The target is a plasmid stabilization system protein from Pseudomonadota. The site is a mostly helical surface, bordered by a strand and a loop, where nonpolar side chains lie among glutamates.

Target sequence: MTRVRILEQAAEEAIEAAAWYECERPGLGAEFAQAIEAALDLLEEEIVPLTNLPGQAGREGAKRLVLSRFPYDIIVRQQPEELIVIAVAHHSRRPGYWRKRLRT

Starting binder, a nanobody: QVQLQESGGGLVQAGGSLRLSCAASGSISSFNWMGWYRQAPGKEREFVAAIRRSGSTEYRDSVKGRFTISRDNAKNTVYLQMNSLKPEDTAVYYCAALSVTSSSVKWYWGQGTQVTVSS

Co-folded model of the target and the binder:
């Protein structure tokens, strides 16, 4: 198993997404939170299908887990002893908007 | 392990008031989002009110102006002040909370407290 840590900006994105879904339909925010938690568990177990990102982001250790049922990607930065979730990124956001978080 | 415990339910006459409380126990000291839901017999659970850590609130349309959600961050407790109660407000009321930390994203449900509004 590997340690998974959530960067503050990614945590804020997860909170806002869950709150938004809950306003759209009662219970949907809870489903989103459960999907994120399940994704974190998969990352810890190191058996999750991560997609290497192209270009410099990939060379800096950026990887992506596509979230099922929701139009979000979980962007992680690979480090020797841990994975850091740097973004909970809606598919409509500009690709790579989180790139500065790779250096924190 | 976090547990949410509701209290303050009971029997009240239509037009009356009740104040529900939801206190968290366990290792989590605060929540990013807390809310109230209700479920009447034979119906699906429905959203009532929510409050974020920032203090911003959201309400189901049918309770706006009658219900007020608030929170005490030091006690990690959310309150639902229910005024001008109607028989249609009769339900089991559940507390919910979202906790996002540096290592987890968790949604919690309480066990429920009965509110009965008699005509």
């Amino acid at each position: 198993m590997t340690r998974v840590r959530i960067l503050e900006q990614a945590a804020e994105e997860a909170i806002e997404a869950a709150a938004w879904y809950e306003c759209e339909r009662p219970g949907l925010g809870a489903e989103f939170a459960q999907a994120i938690e399940a994704a974190l568990d998969l990352l810890e177990e190191e058996i999750v299908p991560l997609t290497n990102l192209p270009g410099q982001a990939g060379r800096e250790g950026a990887k992506r887990l596509v979230l099922s049922r929701f139009p979000y990607d979980i962007i992680v930065r690979q480090q020797p002893e841990e994975l850091i979730v740097i973004a909970v990124a809606h598919h409509s956001r500009r690709p790579g908007y989180w790139r500065k978080r790779l250096r924190t | 392990q976090v547990q949410l415990q509701e209290s303050g339910g009971g029997l009240v006459q239509a037009g009356g008031s009740l104040r529900l409380s939801c206190a968290a126990s366990g290792s989590i000291s605060s929540f990013n989002w807390m809310g109230w839901y209700r479920q009447a017999p034979g119906k699906e659970r429905e959203f009532v009110a929510a409050i974020r850590r920032s203090g911003s609130t959201e309400y189901r349309d049918s309770v706006k102006g009658r219900f007020t959600i608030s929170r005490d961050n030091a006690k990690n407790t959310v309150y639902l002040q229910m005024n001008s109660l109607k028989p249609e407000d009769t339900a089991v009321y559940y507390c919910a909370a979202l906790s996002v930390t540096s290592s987890s994203v968790k949604w919690y449900w309480g066990q429920g407290t009965q509110v009965t509004v008699s005509s």

Every structure and binding outcome here is computed, and none is measured. Residues are numbered sequentially along each chain, not by an antibody scheme. Mutations are always in the binder, and each round starts from the best design so far and is compared with it.

Round 1. The binder's Arg52 (CDR2) grazes target Glu16 and Ala19. In CDR3, Ser99 has no steady partner, Ser102 hydrogen-bonds backbone to backbone with target Ile6, and Trp107 rests against target Glu22, Gly29, Ala30 and Ala33. What does Arg52Tyr + Ser99Thr + Ser102Gly + Trp107Tyr do to predicted affinity?

Result: Predicted affinity falls sharply, and the starting design stays. The variant cannot be placed reliably on the target. A smaller ring at 107 or a floppier loop could be responsible, but this round cannot separate the mutations.

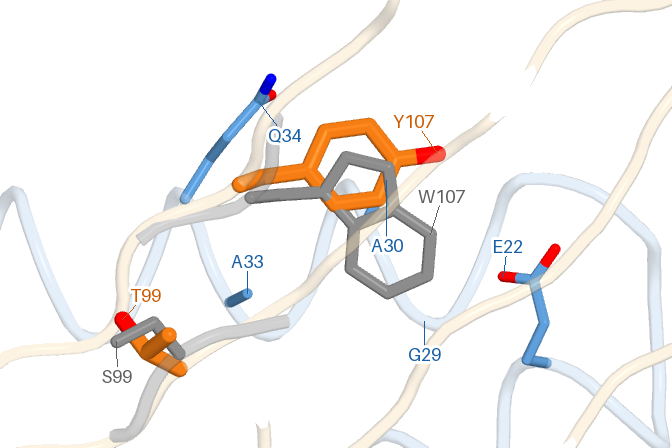
Trp107Tyr and Ser99Thr are laid onto the earlier design's pose near target Glu22, Gly29 and Ala30, with old side chains gray, new ones orange and target residues blue. These views use one predicted model apiece and draw its polar contacts as dashes; a bond that most other predictions lack is treated as absent in the text.

Round 2. The binder's Arg53 (CDR2) makes no lasting contact. In CDR3, Val100 touches target Ala11 and Ile15, Ser103 brushes target Val4, Ile6 and Leu40, and Val105 meets target Ala33 and Ile36, with a backbone hydrogen bond to Glu37. What does Arg53Lys + Val100Phe + Ser103Leu + Val105Met do to modelled binding?

Result: It enhances predicted binding, and all four mutations are carried forward. Phe100 spans target Ile6, Ala11, Ala14, Ile15, Ile36 and Leu40. Leu103 settles against target Val4, Ile6, Leu40 and Glu44. Met105 meets target Ala14, Ile15 and Ala33 and keeps the backbone bond, while Lys53 stays unengaged.

The pose also shifts. The binder's Trp33 gains target Ile15 and Ala19, and framework Arg45 forms a salt bridge with target Glu22. The binder's Ser102 loses its backbone bond, and its Tyr37 loses a hydrogen bond to target Glu22 and contact with Pro26. Burying more nonpolar surface probably outweighs these losses, though no single mutation can take the credit.

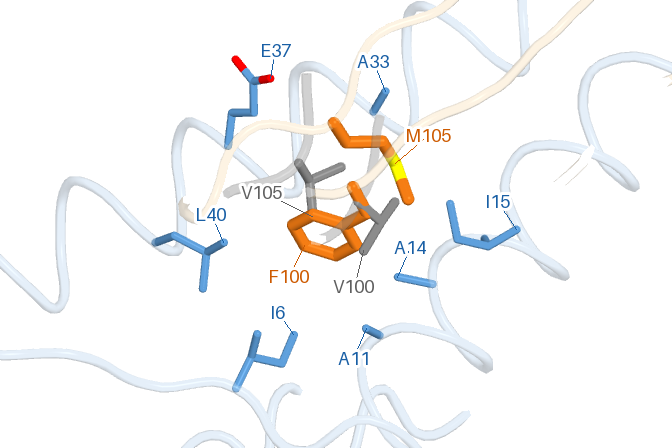
Val105Met and Val100Phe are shown among target Ile6, Ala14, Ile15, Ala33 and Leu40.

Round 3. The binder's Arg52 now lies against target Glu16 and forms a salt bridge with it. How would predicted binding shift if the binder took on Arg52Tyr?

Result: It is expected to stay about the same, so Arg52 remains. Tyr52 still touches target Glu16, which suggests that ring contact can stand in for the salt bridge.

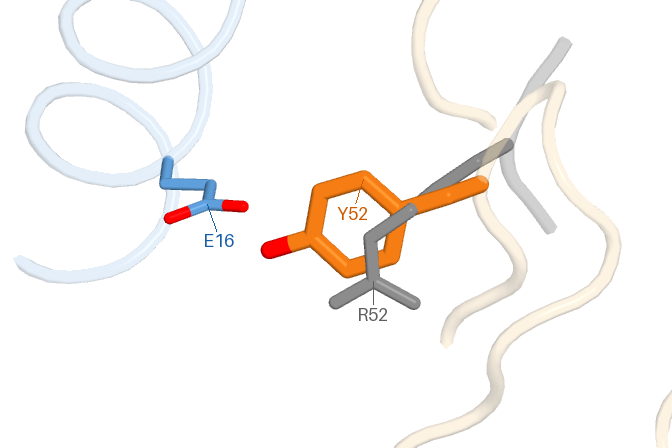
Arg52Tyr is shown beside target Glu16.

Round 4. The binder's Ser99, in CDR3, only skims target Ile15. Would Ser99Thr hurt modelled binding?

Result: No, no real effect is predicted, and Ser99 stays. Threonine skims the same residue, so its extra methyl group apparently finds little to bury.

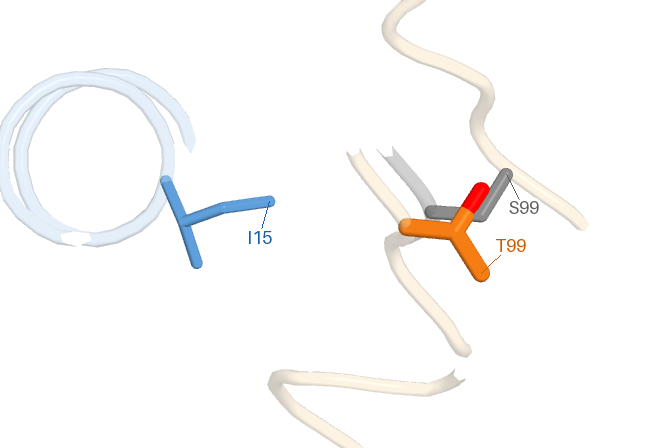
Ser99Thr is shown near target Ile15.

Round 5. The binder's Arg52 pairs with target Glu16, and its Leu98 (CDR3) touches target Ile15. Its Leu103 covers the patch around target Val4 and Leu40, and its Met105 meets target Ala14, Ile15 and Ala33. Is Arg52Ile + Leu98Tyr + Leu103Phe + Met105Asp predicted to bind more tightly than the best design so far?

Result: No, predicted binding is far weaker, and the variant is dropped. No dependable pose emerges. Aspartate at 105 is one suspect, since burying a charge against nonpolar residues near target Glu37 should be costly.

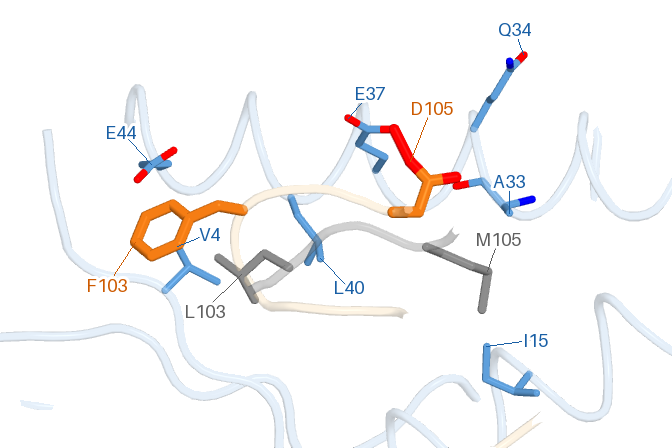
Met105Asp and Leu103Phe appear with target Val4, Ile15, Glu37 and Leu40.

Round 6. The binder's Asn32 (CDR1), Leu98 and, faintly, Ser99 touch target Ile15, while its Phe100 covers the nonpolar patch between target Ile6 and Ile36. Does predicted binding survive Asn32Asp + Leu98Val + Ser99Leu + Phe100Tyr intact?

Result: No, it weakens greatly in the prediction, and nothing is kept. The pose is too uncertain to read contacts from. A new charge and a hydroxyl may suit the greasy surroundings of target Ile15 poorly.

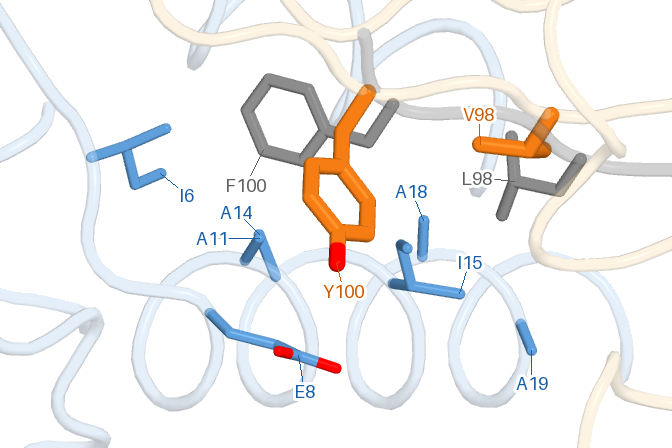
Phe100Tyr and Leu98Val appear with target Ile6, Ala11, Ile15 and Ala18.

Round 7. The binder's Asn32 touches target Ile15, its Ser104 (CDR3) hydrogen-bonds to target Glu37, and its Met105 meets target Ala14, Ile15 and Ala33. Its Trp107 covers target Ala18, Ala19, Glu22, Gly29 and Ala30 and hydrogen-bonds to the Gly29 backbone. What does Asn32Met + Ser104Tyr + Met105Phe + Trp107Phe do to computed affinity?

Result: It greatly reduces computed affinity and is discarded. Met32 adds target Glu12, and Phe105 reaches further, including to target Ala18 and Phe32. However, Tyr104 merely grazes target Glu37, Phe107 retains only target Glu22 and Gly29, and the binder's Arg45 loses its salt bridge. The lost polar bonds and reduced coverage at 107 plausibly outweigh the added contact.

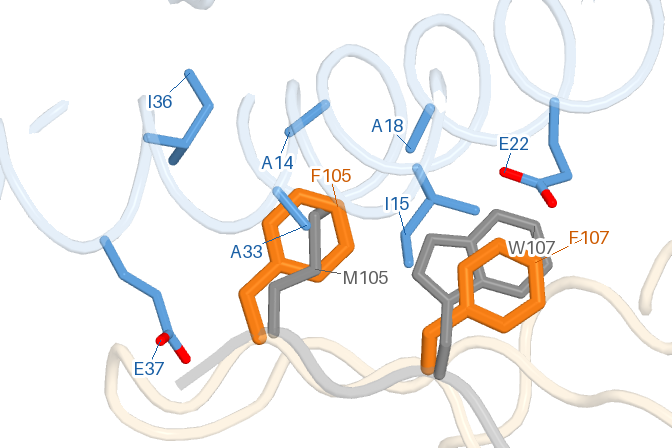
Met105Phe and Trp107Phe are drawn with target Ile15, Ala18, Glu22 and Ile36.

Round 8. The binder's Leu98 touches target Ile15, which its Ser99 skims, while its Phe100 and Leu103 share target Ile6 and Leu40. What does Leu98Phe + Ser99Pro + Phe100Thr + Leu103Phe do to modelled binding?

Result: It severely impairs predicted binding and is set aside. No trustworthy complex is obtained. Threonine probably cannot fill the space of Phe100, and proline may distort CDR3, but neither effect is isolated.

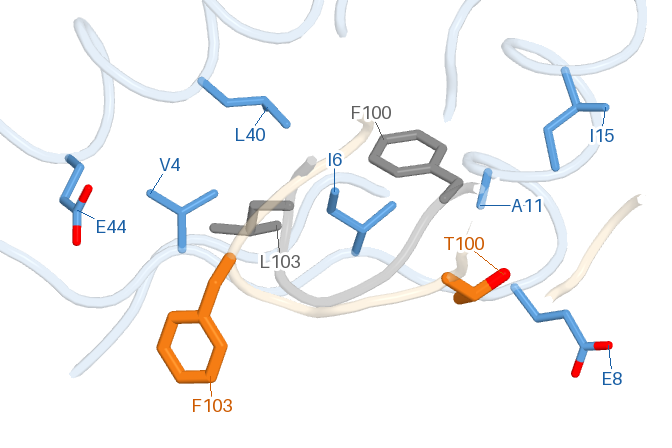
Phe100Thr and Leu103Phe are drawn with target Val4, Ile6, Ile15 and Leu40.

Round 9. The binder's Trp107 lies across target Ala18, Ala19, Glu22, Gly29 and Ala30, bonded to the Gly29 backbone. How would predicted binding shift with Trp107Tyr alone?

Result: It is expected to weaken greatly, so Trp107 stays. Tyr107 holds only target Ala30, and the binder's Leu103 loses target Glu44. Small alanines and glycine likely leave room for a broad indole, whose NH can reach the backbone, and tyrosine reproduces neither feature. This mutation may also have contributed to the loss in round 1.

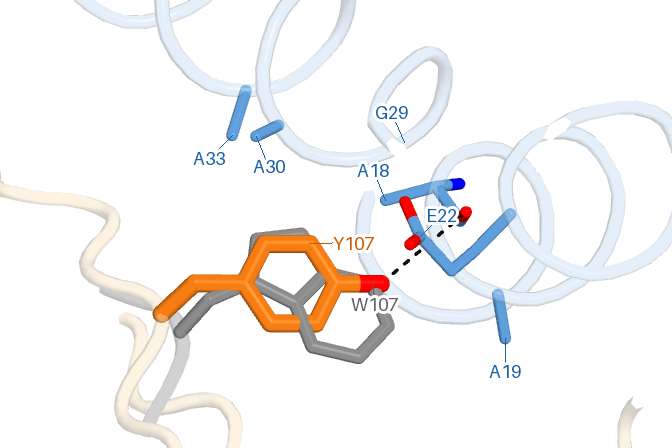
Trp107Tyr is shown with target Ala18, Ala19, Glu22, Gly29 and Ala30.

Round 10. The binder's Trp33, in CDR1, leans on target Ile15 and Ala19. Would Trp33Tyr hurt modelled binding?

Result: No, it is predicted to help, and Tyr33 is carried forward. It keeps target Ala19 and gives up Ile15, so the contacts do not explain the gain. A smaller ring may simply fit more comfortably.

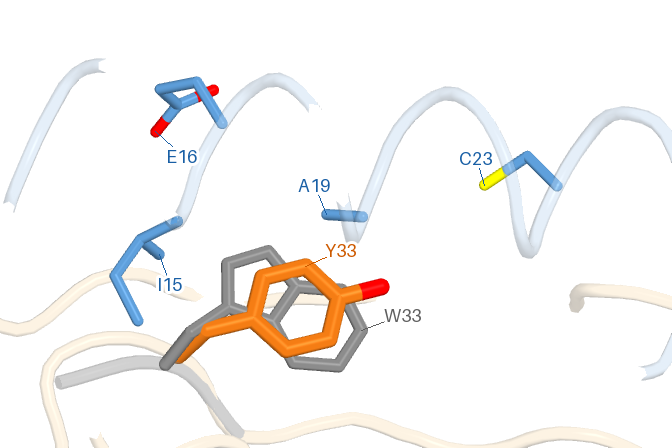
Trp33Tyr is shown with target Ile15, Glu16, Ala19 and Cys23.

Round 11. The binder's Tyr33 and Leu98 touch target Ala19 and Ile15, respectively. Its Arg52 pairs with target Glu16, and its Ser104 hydrogen-bonds to target Glu37. Is Tyr33Phe + Arg52Leu + Leu98Phe + Ser104Lys predicted to bind more tightly than the best design so far?

Result: No, computed binding is much weaker, and the mutations are dropped. The binder finds no convincing position. Lost polar bonds or crowding at 98 could each contribute.

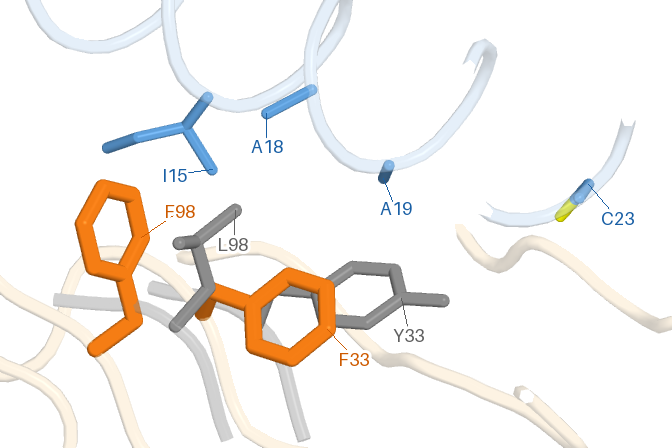
Leu98Phe and Tyr33Phe appear beside target Ile15, Ala18, Ala19 and Cys23.

Round 12. The binder's Arg52 pairs with target Glu16, its Phe100 and Met105 share target Ala14, Ile15 and Ile36, and its Trp107 covers the area around target Gly29. Does predicted binding survive Arg52Gly + Phe100Lys + Met105Lys + Trp107Phe intact?

Result: No, predicted binding drops steeply, and the variant is rejected. Its placement is unresolved. Although the site is rich in glutamate, these lysines replace side chains that face nonpolar surface, where charge is probably unwelcome. The indole at 107 is lost as well.

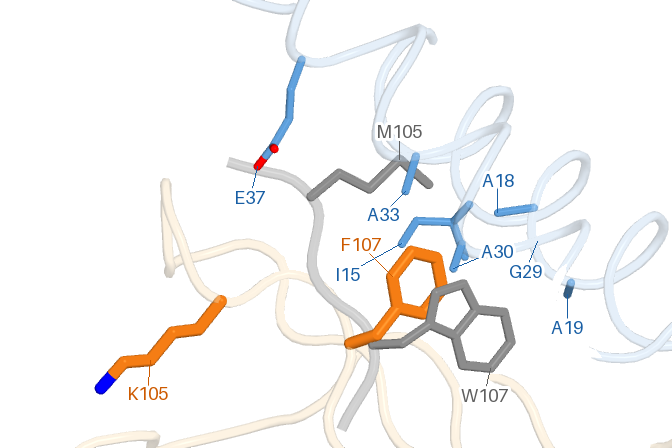
Trp107Phe and Met105Lys are laid onto the earlier design's pose near target Ile15, Ala18, Gly29 and Glu37.

Round 13. The binder's Ser99 still makes only glancing contact with target Ile15. What does Ser99Tyr do to predicted affinity?

Result: It reduces predicted affinity, so Ser99 stays. Tyr99 finds no steady partner, and the binder's Leu103 loses target Ile6. Since threonine is tolerated at 99, the bulkier ring may be disturbing the loop's shape.

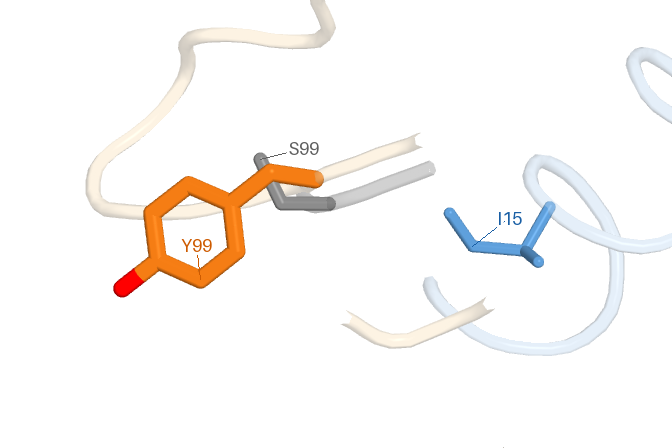
Ser99Tyr is drawn near target Ile15.

Round 14. The binder's Leu98 sits against target Ile15. What does Leu98Phe alone do to modelled binding?

Result: It strongly impairs modelled binding, and Leu98 is retained. With no reliable pose, the cause is uncertain, but the space may be too tight for a rigid ring. This mutation could be enough to account for rounds 8 and 11.

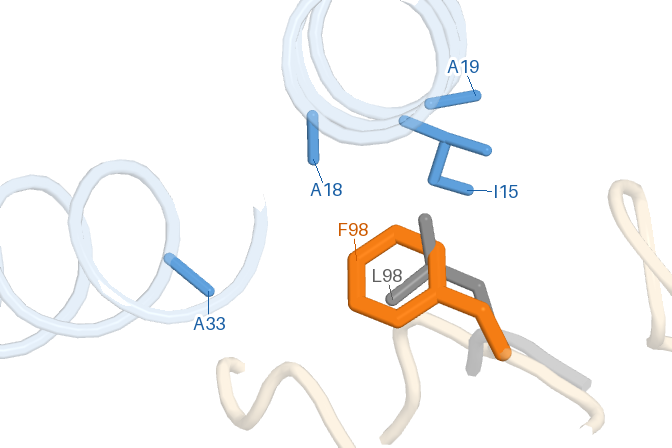
Leu98Phe is drawn with target Ile15, Ala18, Ala19 and Ala33.

Round 15. The binder's Phe100 and Met105 cover the surface around target Ile15 and Ile36. Its Ser104 and Lys106, also in CDR3, hold target Glu37 by a hydrogen bond and a salt bridge. How would predicted binding shift with Phe100Leu + Ser104Gly + Met105Val + Lys106Tyr?

Result: It is expected to weaken drastically, and none of the mutations is kept. No clear binding arrangement appears. The set shrinks two nonpolar side chains and removes polar partners of target Glu37, and either change could matter.

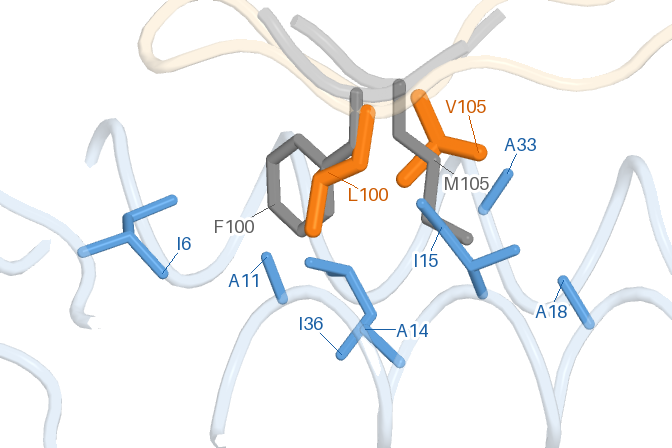
Phe100Leu and Met105Val appear among target Ile6, Ala14, Ile15 and Ile36.

Round 16. The binder's Met105 touches target Ala14, Ile15, Ala33 and Ile36, with a backbone hydrogen bond to Glu37. Would Met105Val hurt modelled binding?

Result: Yes, it is predicted to hurt badly, so Met105 stays. The variant has no dependable pose. Short, branched valine probably cannot reach across to target Ala14 and Ile15. The starting design accommodates valine, so the need for length may depend on the shifted pose.

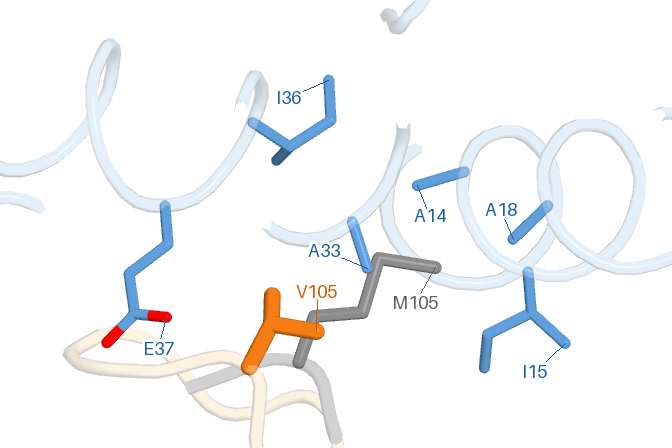
Met105Val is shown with target Ala14, Ile15, Ala33, Ile36 and Glu37.

Round 17. The binder's Arg52 still rests on target Glu16 and forms a salt bridge with it. Is the Arg52Tyr variant predicted to bind more tightly than the best design so far?

Result: Yes, predicted binding is tighter, and Tyr52 is carried forward. It gives up the salt bridge but touches both target Ile15 and Glu16. The same mutation is neutral in round 3, and the only sequence difference is Trp33Tyr. The smaller residue at 33 plausibly lets Tyr52 reach target Ile15.

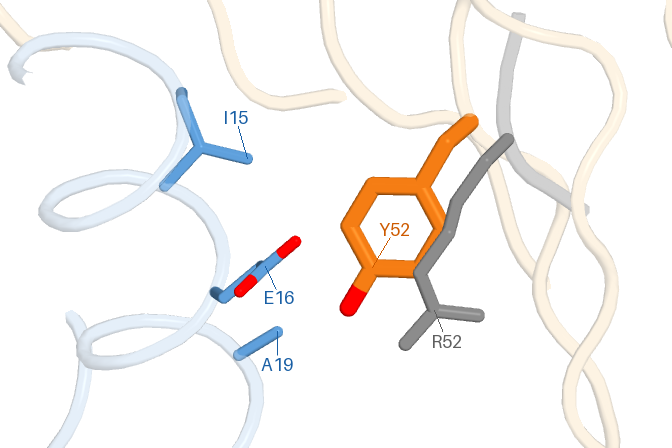
Arg52Tyr is shown with target Ile15, Glu16 and Ala19.

Round 18. The binder's Met105 stretches from target Ala14 and Ile15 to Ala33 and Ile36. Does predicted binding survive Met105Phe intact?

Result: No, it weakens in the prediction, and Met105 remains. Phe105 keeps those contacts and the backbone bond, and also presses on target Ala18, Phe32 and Glu37. However, the binder's Ser104 loses its hydrogen bond to target Glu37. The rigid ring may nudge the loop where flexible methionine adapts, so more contact need not mean a better fit.

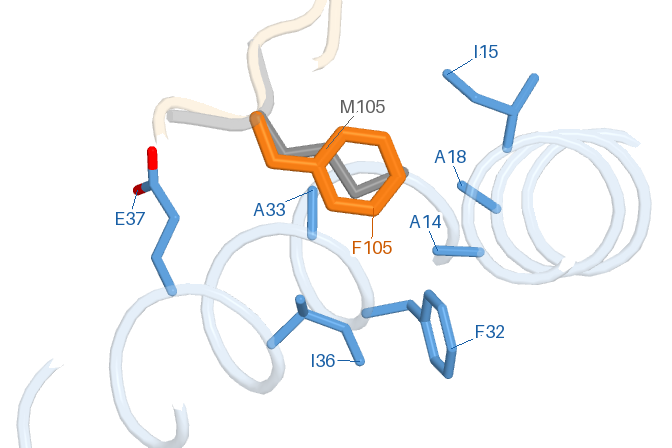
Met105Phe is shown with target Ile15, Ala18, Phe32, Ile36 and Glu37.

The best design overall comes from round 17 and carries Trp33Tyr + Arg52Tyr + Arg53Lys + Val100Phe + Ser103Leu + Val105Met. It is predicted to bind far better than the start, and its interface is modelled with confidence.

Final sequence: QVQLQESGGGLVQAGGSLRLSCAASGSISSFNYMGWYRQAPGKEREFVAAIYKSGSTEYRDSVKGRFTISRDNAKNTVYLQMNSLKPEDTAVYYCAALSFTSLSMKWYWGQGTQVTVSS

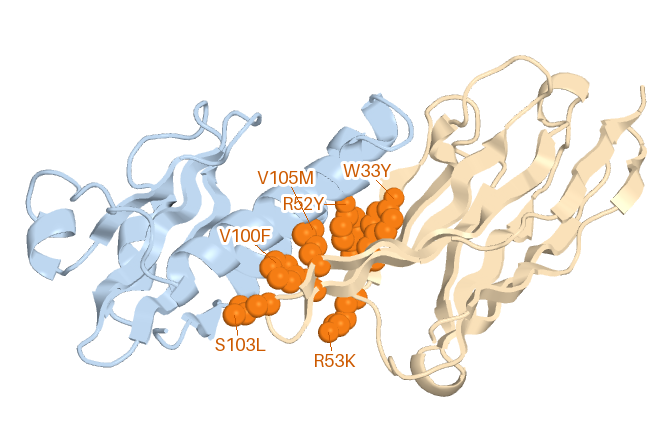
The whole final complex is shown with the target pale blue, the binder pale orange and the side chains that differ from the start as orange spheres.

The predictions favor a binder whose CDR3 covers the nonpolar surface around target Ile15, Ile36 and Leu40 with closely fitted side chains. Single mutations support leucine at binder position 98, long and flexible methionine at 105, and tryptophan at 107 for its breadth and hydrogen bond. The binder's Phe100 and Leu103 extend this coverage toward the target's strand, though their support comes only from combined mutations.

Around that core, the predictions favor tyrosine at binder position 33 and, alongside it, tyrosine at 52, with a small residue at 99. The favored designs also keep polar partners for the acidic rim: binder Ser104 and Lys106 for target Glu37, and binder Arg45 for target Glu22. The changes to avoid in the binder are aromatic rings at 98, 99 or 105, valine at 105, a smaller ring at 107 and, on less direct evidence, charges at 100 or 105.